# Tuning a minibinder against a DUF1493 family protein

The target, a DUF1493 family protein from Nevskiaceae (possibly just one domain of it): MLKELKDSALSLAFKAFLNEKFKDYGEVLDCEFDTTANRLSLHALLRGESAPVSAAVERYKIKRDVAGAYIVLHELSSSREWLTRLLNALFAGKRYAVPAAVGALL

The starting binder, 63 residues long: MKSKEEEKAEELIKAAEEVLEENKEEIEELVDKYVKNSRTKRIVKLLGMILIIAIVVTAISNS

The predicted pose of the binder on its target:
Amino acid sequence: MLKELKDSALSLAFKAFLNEKFKDYGEVLDCEFDTTANRLSLHALLRGESAPVSAAVERYKIKRDVAGAYIVLHELSSSREWLTRLLNALFAGKRYAVPAAVGALL
Amino acid sequence: MKSKEEEKAEELIKAAEEVLEENKEEIEELVDKYVKNSRTKRIVKLLGMILIIAIVVTAISNS
Repeated sequence: MLKELKDSALSLAFKAFLNEKFKDYGEVLDCEFDTTANRLSLHALLRGESAPVSAAVERYKIKRDVAGAYIVLHELSSSREWLTRLLNALFAGKRYAVPAAVGALL
Repeated sequence: MKSKEEEKAEELIKAAEEVLEENKEEIEELVDKYVKNSRTKRIVKLLGMILIIAIVVTAISNS
């Protein structure tokens, strides 16, 4: 189906982008978009680590106010319980700005 | 010779980069404030940045 082709092409392009931008952190082994299910999953092997880690966003919202669009993360998950707790403690409930040009695409 | 699919992917990647640059310093500052272990900092920074920008890509794809 066309949707499946689109997700795999997007995942490949995004993986390449991540590996270029974050090469000092490690290697992104896999990045899969499921745009129908509104999920992204990530597998990465960081420098100095012997085992990969995985993470995902389980629930989020995109909101708008007079200043523009922003992202609110509500629930994150990962392959490690301590990491899941830390990711949620740091990032859940916070607002992340969406540049105006990007907000127009939403 | 770009297909429509390639053009859309490039647009989405460009949007991801813009969101990353807009939020990168705030994310780094937040992690540096609350996480002391250097290994844990790297893990959390990487995952936080990637997950946030990936949401933008997902949201645009679904619009």

The site is largely hydrophobic. The target contributes helical residues such as F14, F17, L86, L90 and F91, strand residues such as F33, V57 and Y60, and a loop carrying Y96 and A97. The binder meets them with two helices.

All structures and binding effects here come from computer prediction, not from experiments. Each variant is built on the incumbent, the best design so far, and compared with it.

## 1. N23→Y

What is N23→Y likely to do to binding?

Result: Likely diminish it, the model predicts. N23, in the binder's first helix, rests on target Y96 and hydrogen-bonds to the backbone of target A97. Tyrosine touches both and bonds to both backbones, so the local contacts don't explain the decline.

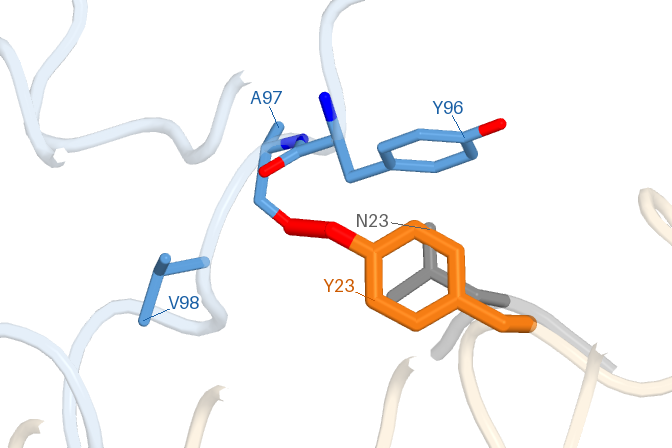
N23→Y beside target Y96, A97 and V98, with the old side chain gray, the new one orange and target residues blue. The close-ups each come from a single predicted structure, whose polar contacts are dashed; the discussion ignores those that don't recur across predictions.

## 2. N23→F + V35→M

After N23→F + V35→M, how does the binder compare with the incumbent?

Result: It is predicted to bind far worse. Phenylalanine lies against target Y96 and A97, but the hydrogen bond is gone. In the binder's connecting loop, M35 keeps target L86 and adds L90. Either change could be responsible.

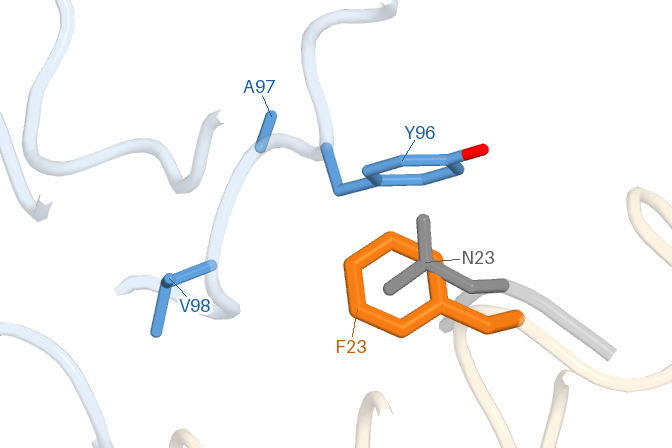
N23→F with target Y96, A97 and V98.

## 3. I13→K

Would the I13→K variant bind less well than the incumbent?

Result: No, about as well in the model. I13, in the first helix, covers target A13, F14 and F17, while lysine keeps only F17. That extra hydrophobic contact appears dispensable, though the starting design stays the incumbent.

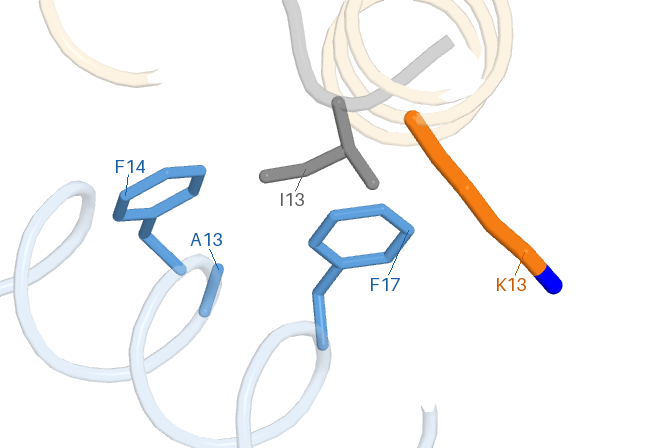
I13→K with target A13, F14 and F17.

## 4. E26→K + L30→F

Does E26→K + L30→F hurt or help binding?

Result: Neither, by prediction. In the first helix, K26 hydrogen-bonds to the backbone of target R95, a residue glutamate only grazes. F30 retains leucine's contacts with target L90 and K94 but loses F91. The effects may cancel, or both may be small.

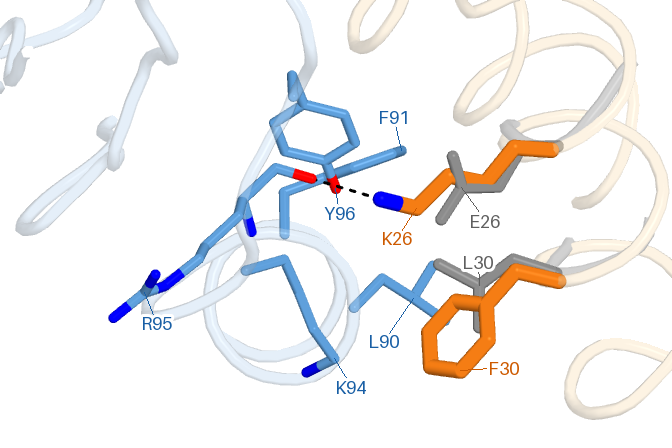
E26→K and L30→F with target L90, F91, K94, R95 and Y96.

## 5. E17→D + A54→W

What should we expect from E17→D + A54→W?

Result: Little or no difference in predicted binding. Aspartate preserves the first helix's salt bridge to target K21. In the second helix, tryptophan keeps alanine's contacts with target F14, F33 and L40 and also reaches L5. There seems to be room for a large ring, but the pair earns nothing.

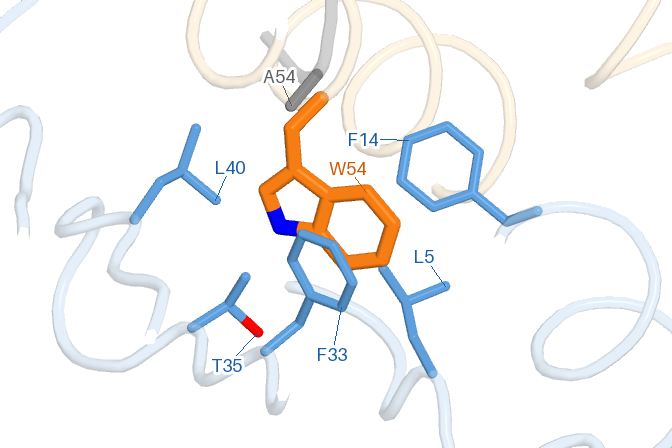
A54→W with target L5, F14, F33, T35 and L40.

## 6. V57→A

How does the binder compare with the incumbent after V57→A?

Result: It is expected to bind comparably. Binder V57, in the second helix, touches target L10, F14 and F33. Alanine gives up only L10, suggesting that a small side chain is enough beside these two rings.

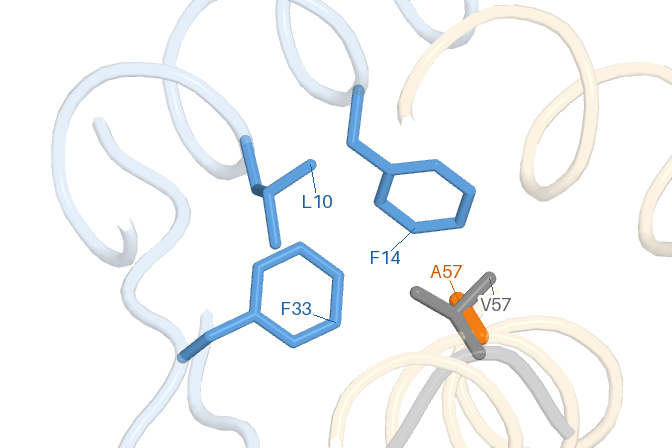
V57→A with target L10, F14 and F33.

## 7. E17→T + L30→M

Would E17→T + L30→M weaken binding?

Result: No, it is predicted to bind better. T17 gives up the salt bridge to target K21 and only brushes F17. M30 stays on target L90 and F91 but leaves K94, while binder I27 gains target Y96 and binder V44 gains target L90. Flexible methionine may help this hydrophobic cluster settle, though neither change is tested alone. Both enter the new incumbent.

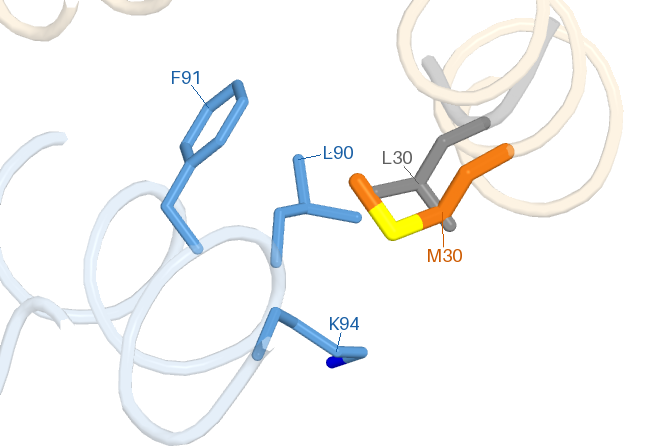
L30→M with target L90, F91 and K94.

## 8. K36→L + T58→A

Is K36→L + T58→A a help or a hindrance?

Result: It hurts predicted binding. Binder loop position 36 makes no lasting target contact with either side chain. T58, in the second helix, sits against target T35 and N38, whereas alanine touches F33 instead. Losing threonine's fit to those polar neighbours is a plausible cause, but K36→L cannot be excluded.

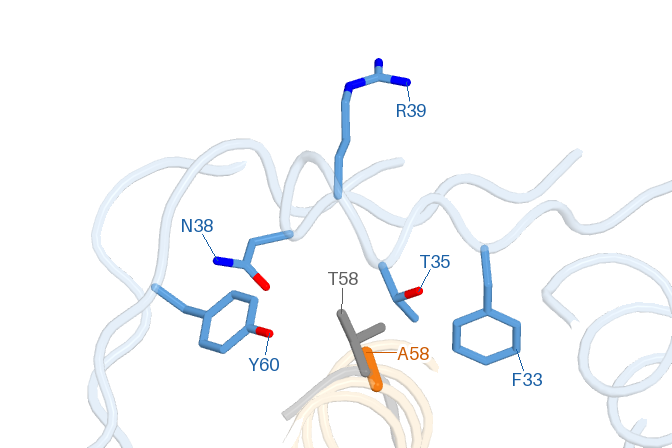
T58→A with target F33, T35, N38, R39 and Y60.

## 9. V44→W

What is V44→W likely to do to binding?

Result: It is expected to diminish it greatly. V44, in the second helix, nestles among target L86, L90 and F91. With tryptophan, the model finds no reliable binding arrangement, so new contacts cannot be read. The ring is probably too large for this space.

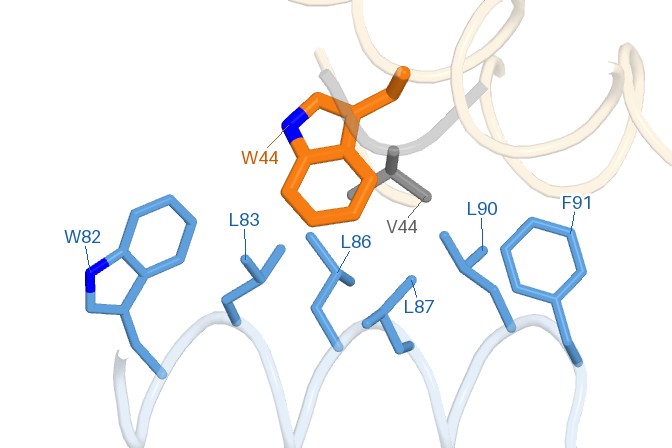
V44→W with target W82, L83, L86, L87, L90 and F91.

## 10. I13→L + V44→N

Following I13→L + V44→N, how does binding compare?

Result: It is predicted to be far worse, and the binder's placement is uncertain. Suspicion falls on position 44, since position 13 tolerates even lysine in variant 3. Asparagine is near valine's size, but would put a polar amide among target L86, L90 and F91.

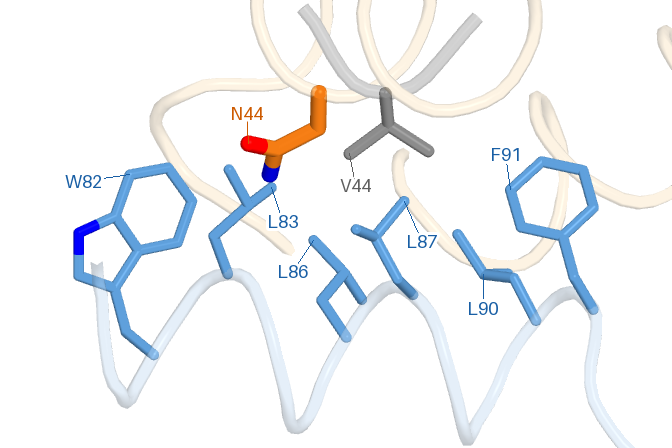
V44→N, laid onto the earlier design's pose, with target W82, L83, L86, L87, L90 and F91.

## 11. I55→A

Would the I55→A variant bind less well than the incumbent?

Result: No, the model has it binding better. Binder I55, in the second helix, contacts target V57, Y60 and L73. Alanine loses L73, but binder T58 now meets target Y60, and binder A59 forms a backbone hydrogen bond to it. Less bulk may let the helix seat more snugly against the strand. This variant becomes the incumbent.

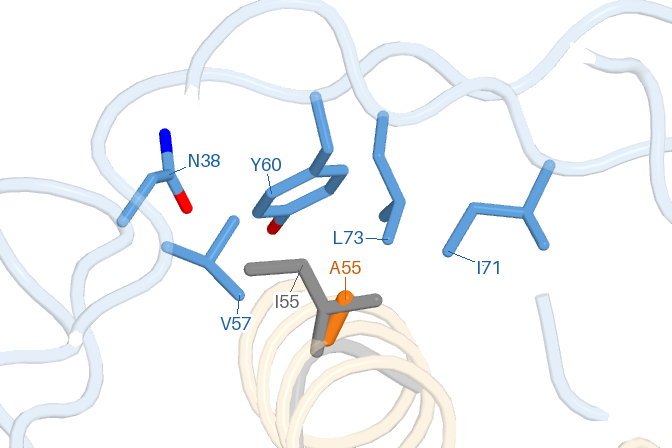
I55→A with target N38, V57, Y60, I71 and L73.

## 12. T17→P + A59→Y

Does T17→P + A59→Y hurt or help?

Result: It hurts, according to the prediction. P17 still touches target F17, but proline tends to disrupt helices. Near the end of the second helix, Y59 keeps target I62 while losing alanine's packing and backbone hydrogen bond with target Y60. Either could account for the drop.

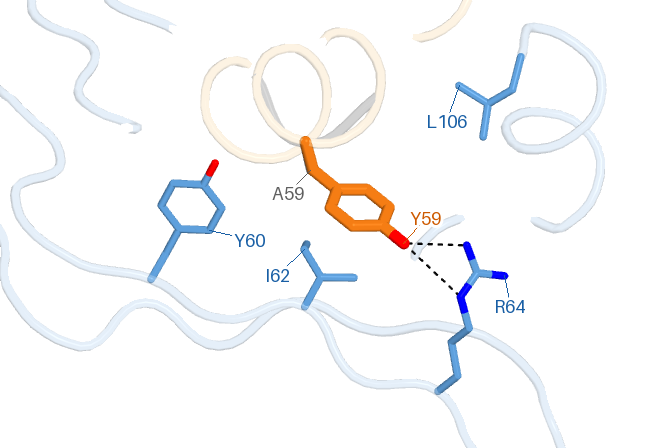
A59→Y with target Y60, I62, R64 and L106.

## 13. N23→D + M30→I

What is the likely effect of N23→D + M30→I?

Result: Binding is predicted to be much weaker. D23 retains the contact with target Y96 and the bond to the A97 backbone, but brings in a negative charge. I30 loses target F91 and scarcely reaches L90. The charge, the looser packing or both may be at fault.

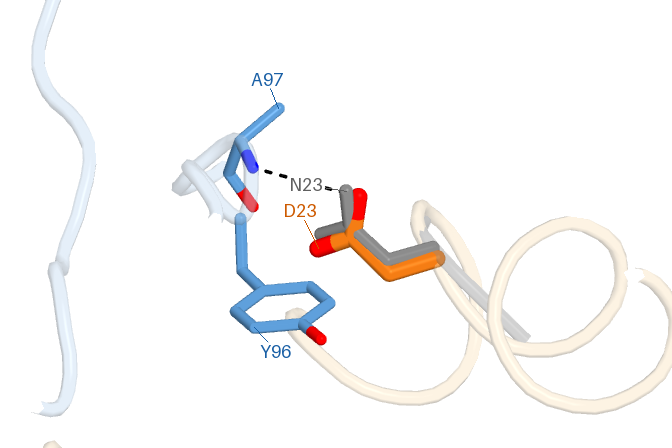
N23→D with target Y96 and A97.

## 14. E22→I + N23→Q

With E22→I + N23→Q, how does the binder measure up to the incumbent?

Result: It is predicted to bind far worse. I22, in the first helix, touches target P99 just as glutamate does. Q23, one carbon longer than asparagine, keeps target Y96 but misses the A97 backbone bond. Position 23 is the likelier culprit, although that bond cannot be the whole story: tyrosine and aspartate keep it, and their variants also fall behind.

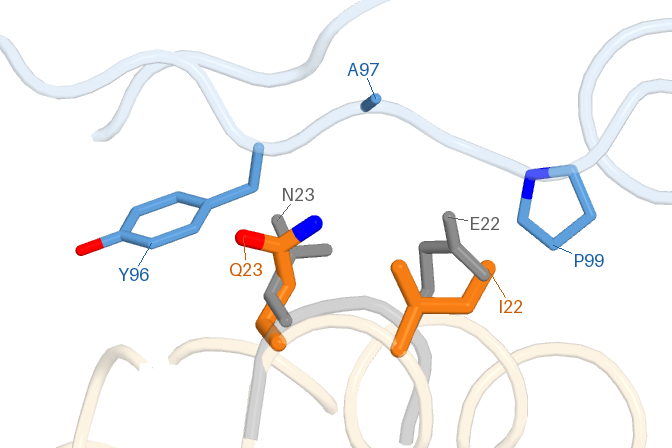
E22→I and N23→Q with target Y96, A97 and P99.

## 15. A54→G + V57→T

Would A54→G + V57→T leave the binder gripping less well?

Result: No, better binding is predicted. G54 largely withdraws from target F14 and L40, and T57 keeps target F33 but loses L10. Farther off, binder V35 gains target L90, and binder V44 trades target F91 for L87. The helix may shift a little, but the contacts offer no clear explanation. Both changes pass into the new incumbent.

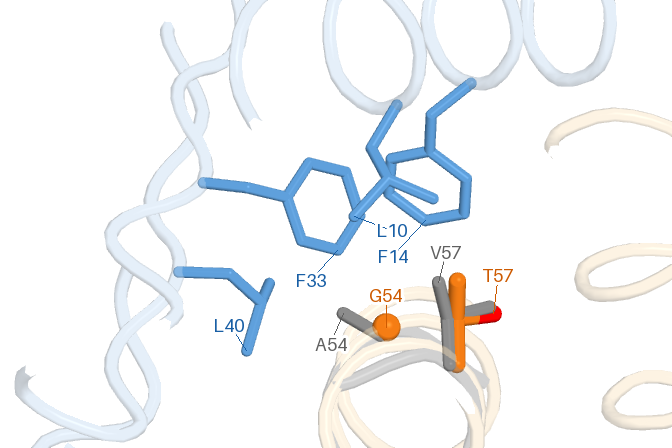
A54→G and V57→T with target L10, F14, F33 and L40.

## 16. A15→M + E18→L

Does A15→M + E18→L help binding or harm it?

Result: Neither, as modelled. In the first helix, M15 reaches target A101, V102 and L105, where alanine makes little contact. L18 rests on target V102, as glutamate does. More hydrophobic surface here brings no evident reward, and the incumbent stands.

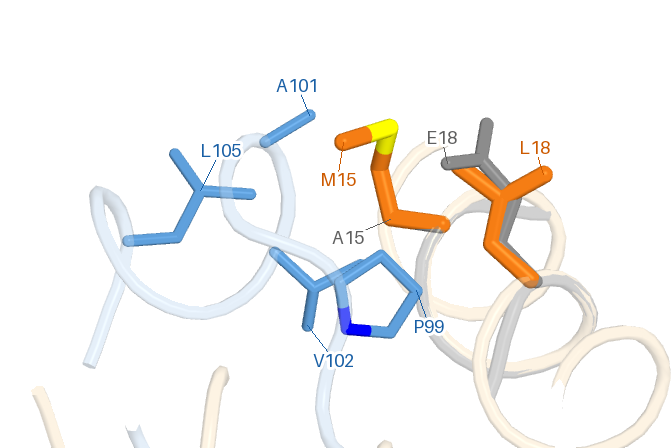
A15→M and E18→L with target P99, A101, V102 and L105.

## 17. A9→G + E18→D

What is A9→G + E18→D likely to do to binding?

Result: Likely nothing, going by the prediction. Binder A9, early in the first helix, touches target A9 and L10, while glycine only skims target L10 and A13. The shorter D18 almost lets go of target V102. These contacts seem to contribute little, and neither change is kept.

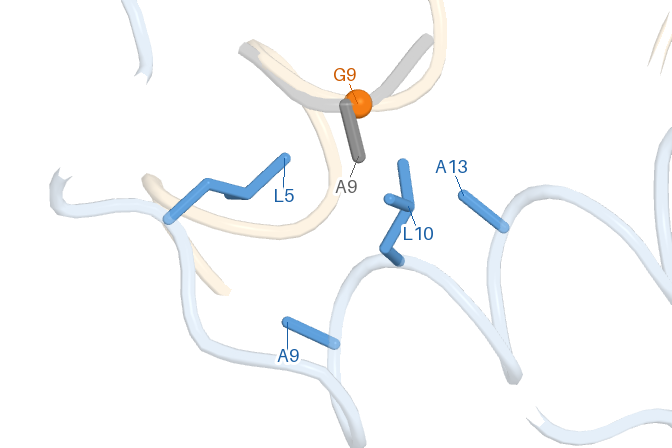
A9→G with target L5, A9, L10 and A13.

## The best design

Variant 15 is the overall best, carrying E17→T + L30→M + A54→G + I55→A + V57→T. It is predicted to bind far better than the starting design, with a confidently modelled interface.

Its sequence: MKSKEEEKAEELIKAATEVLEENKEEIEEMVDKYVKNSRTKRIVKLLGMILIIGAVTTAISNS

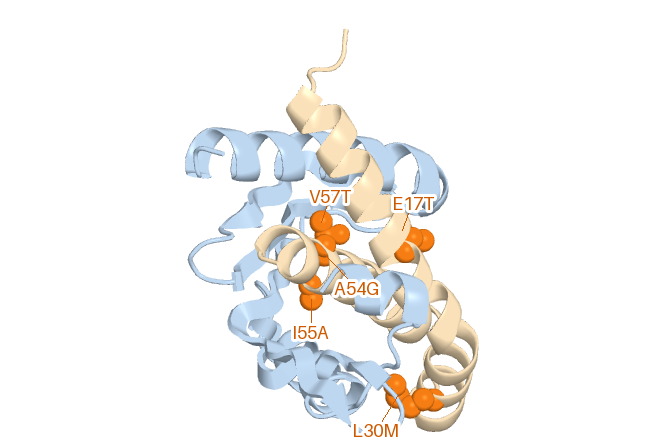
The whole final complex, with the target pale blue, the binder pale orange and side chains that differ from the start as orange spheres.

## What this target wants

The predictions favor a hydrophobic core built on the second helix. Binder I43, L46, L47, I50 and L51 cover target residues including F22, L46, A55 and L83, though these binder positions are never varied. Binder position 44 appears to need a compact nonpolar side chain like valine against target L86, L87 and L90, so avoid tryptophan and probably polar residues there.

On the first helix, the predictions favor keeping N23 against the target's Y96–A97 loop. Every variant replacing it does worse, although only tyrosine is tested alone. M30 suits target L90 and F91, with its credit shared with T17. The salt bridge to target K21 looks optional, and proline at binder position 17 is best avoided.

Toward the binder's C-terminus, the predictions lean to small side chains: A55 most clearly, G54 and T57 as a pair, and more tentatively T58 by target T35 and N38 and A59 by target Y60. Extra bulk at binder positions 15 and 54 shows no predicted benefit in the pairs tried, while positions 9, 13 and 18 seem forgiving.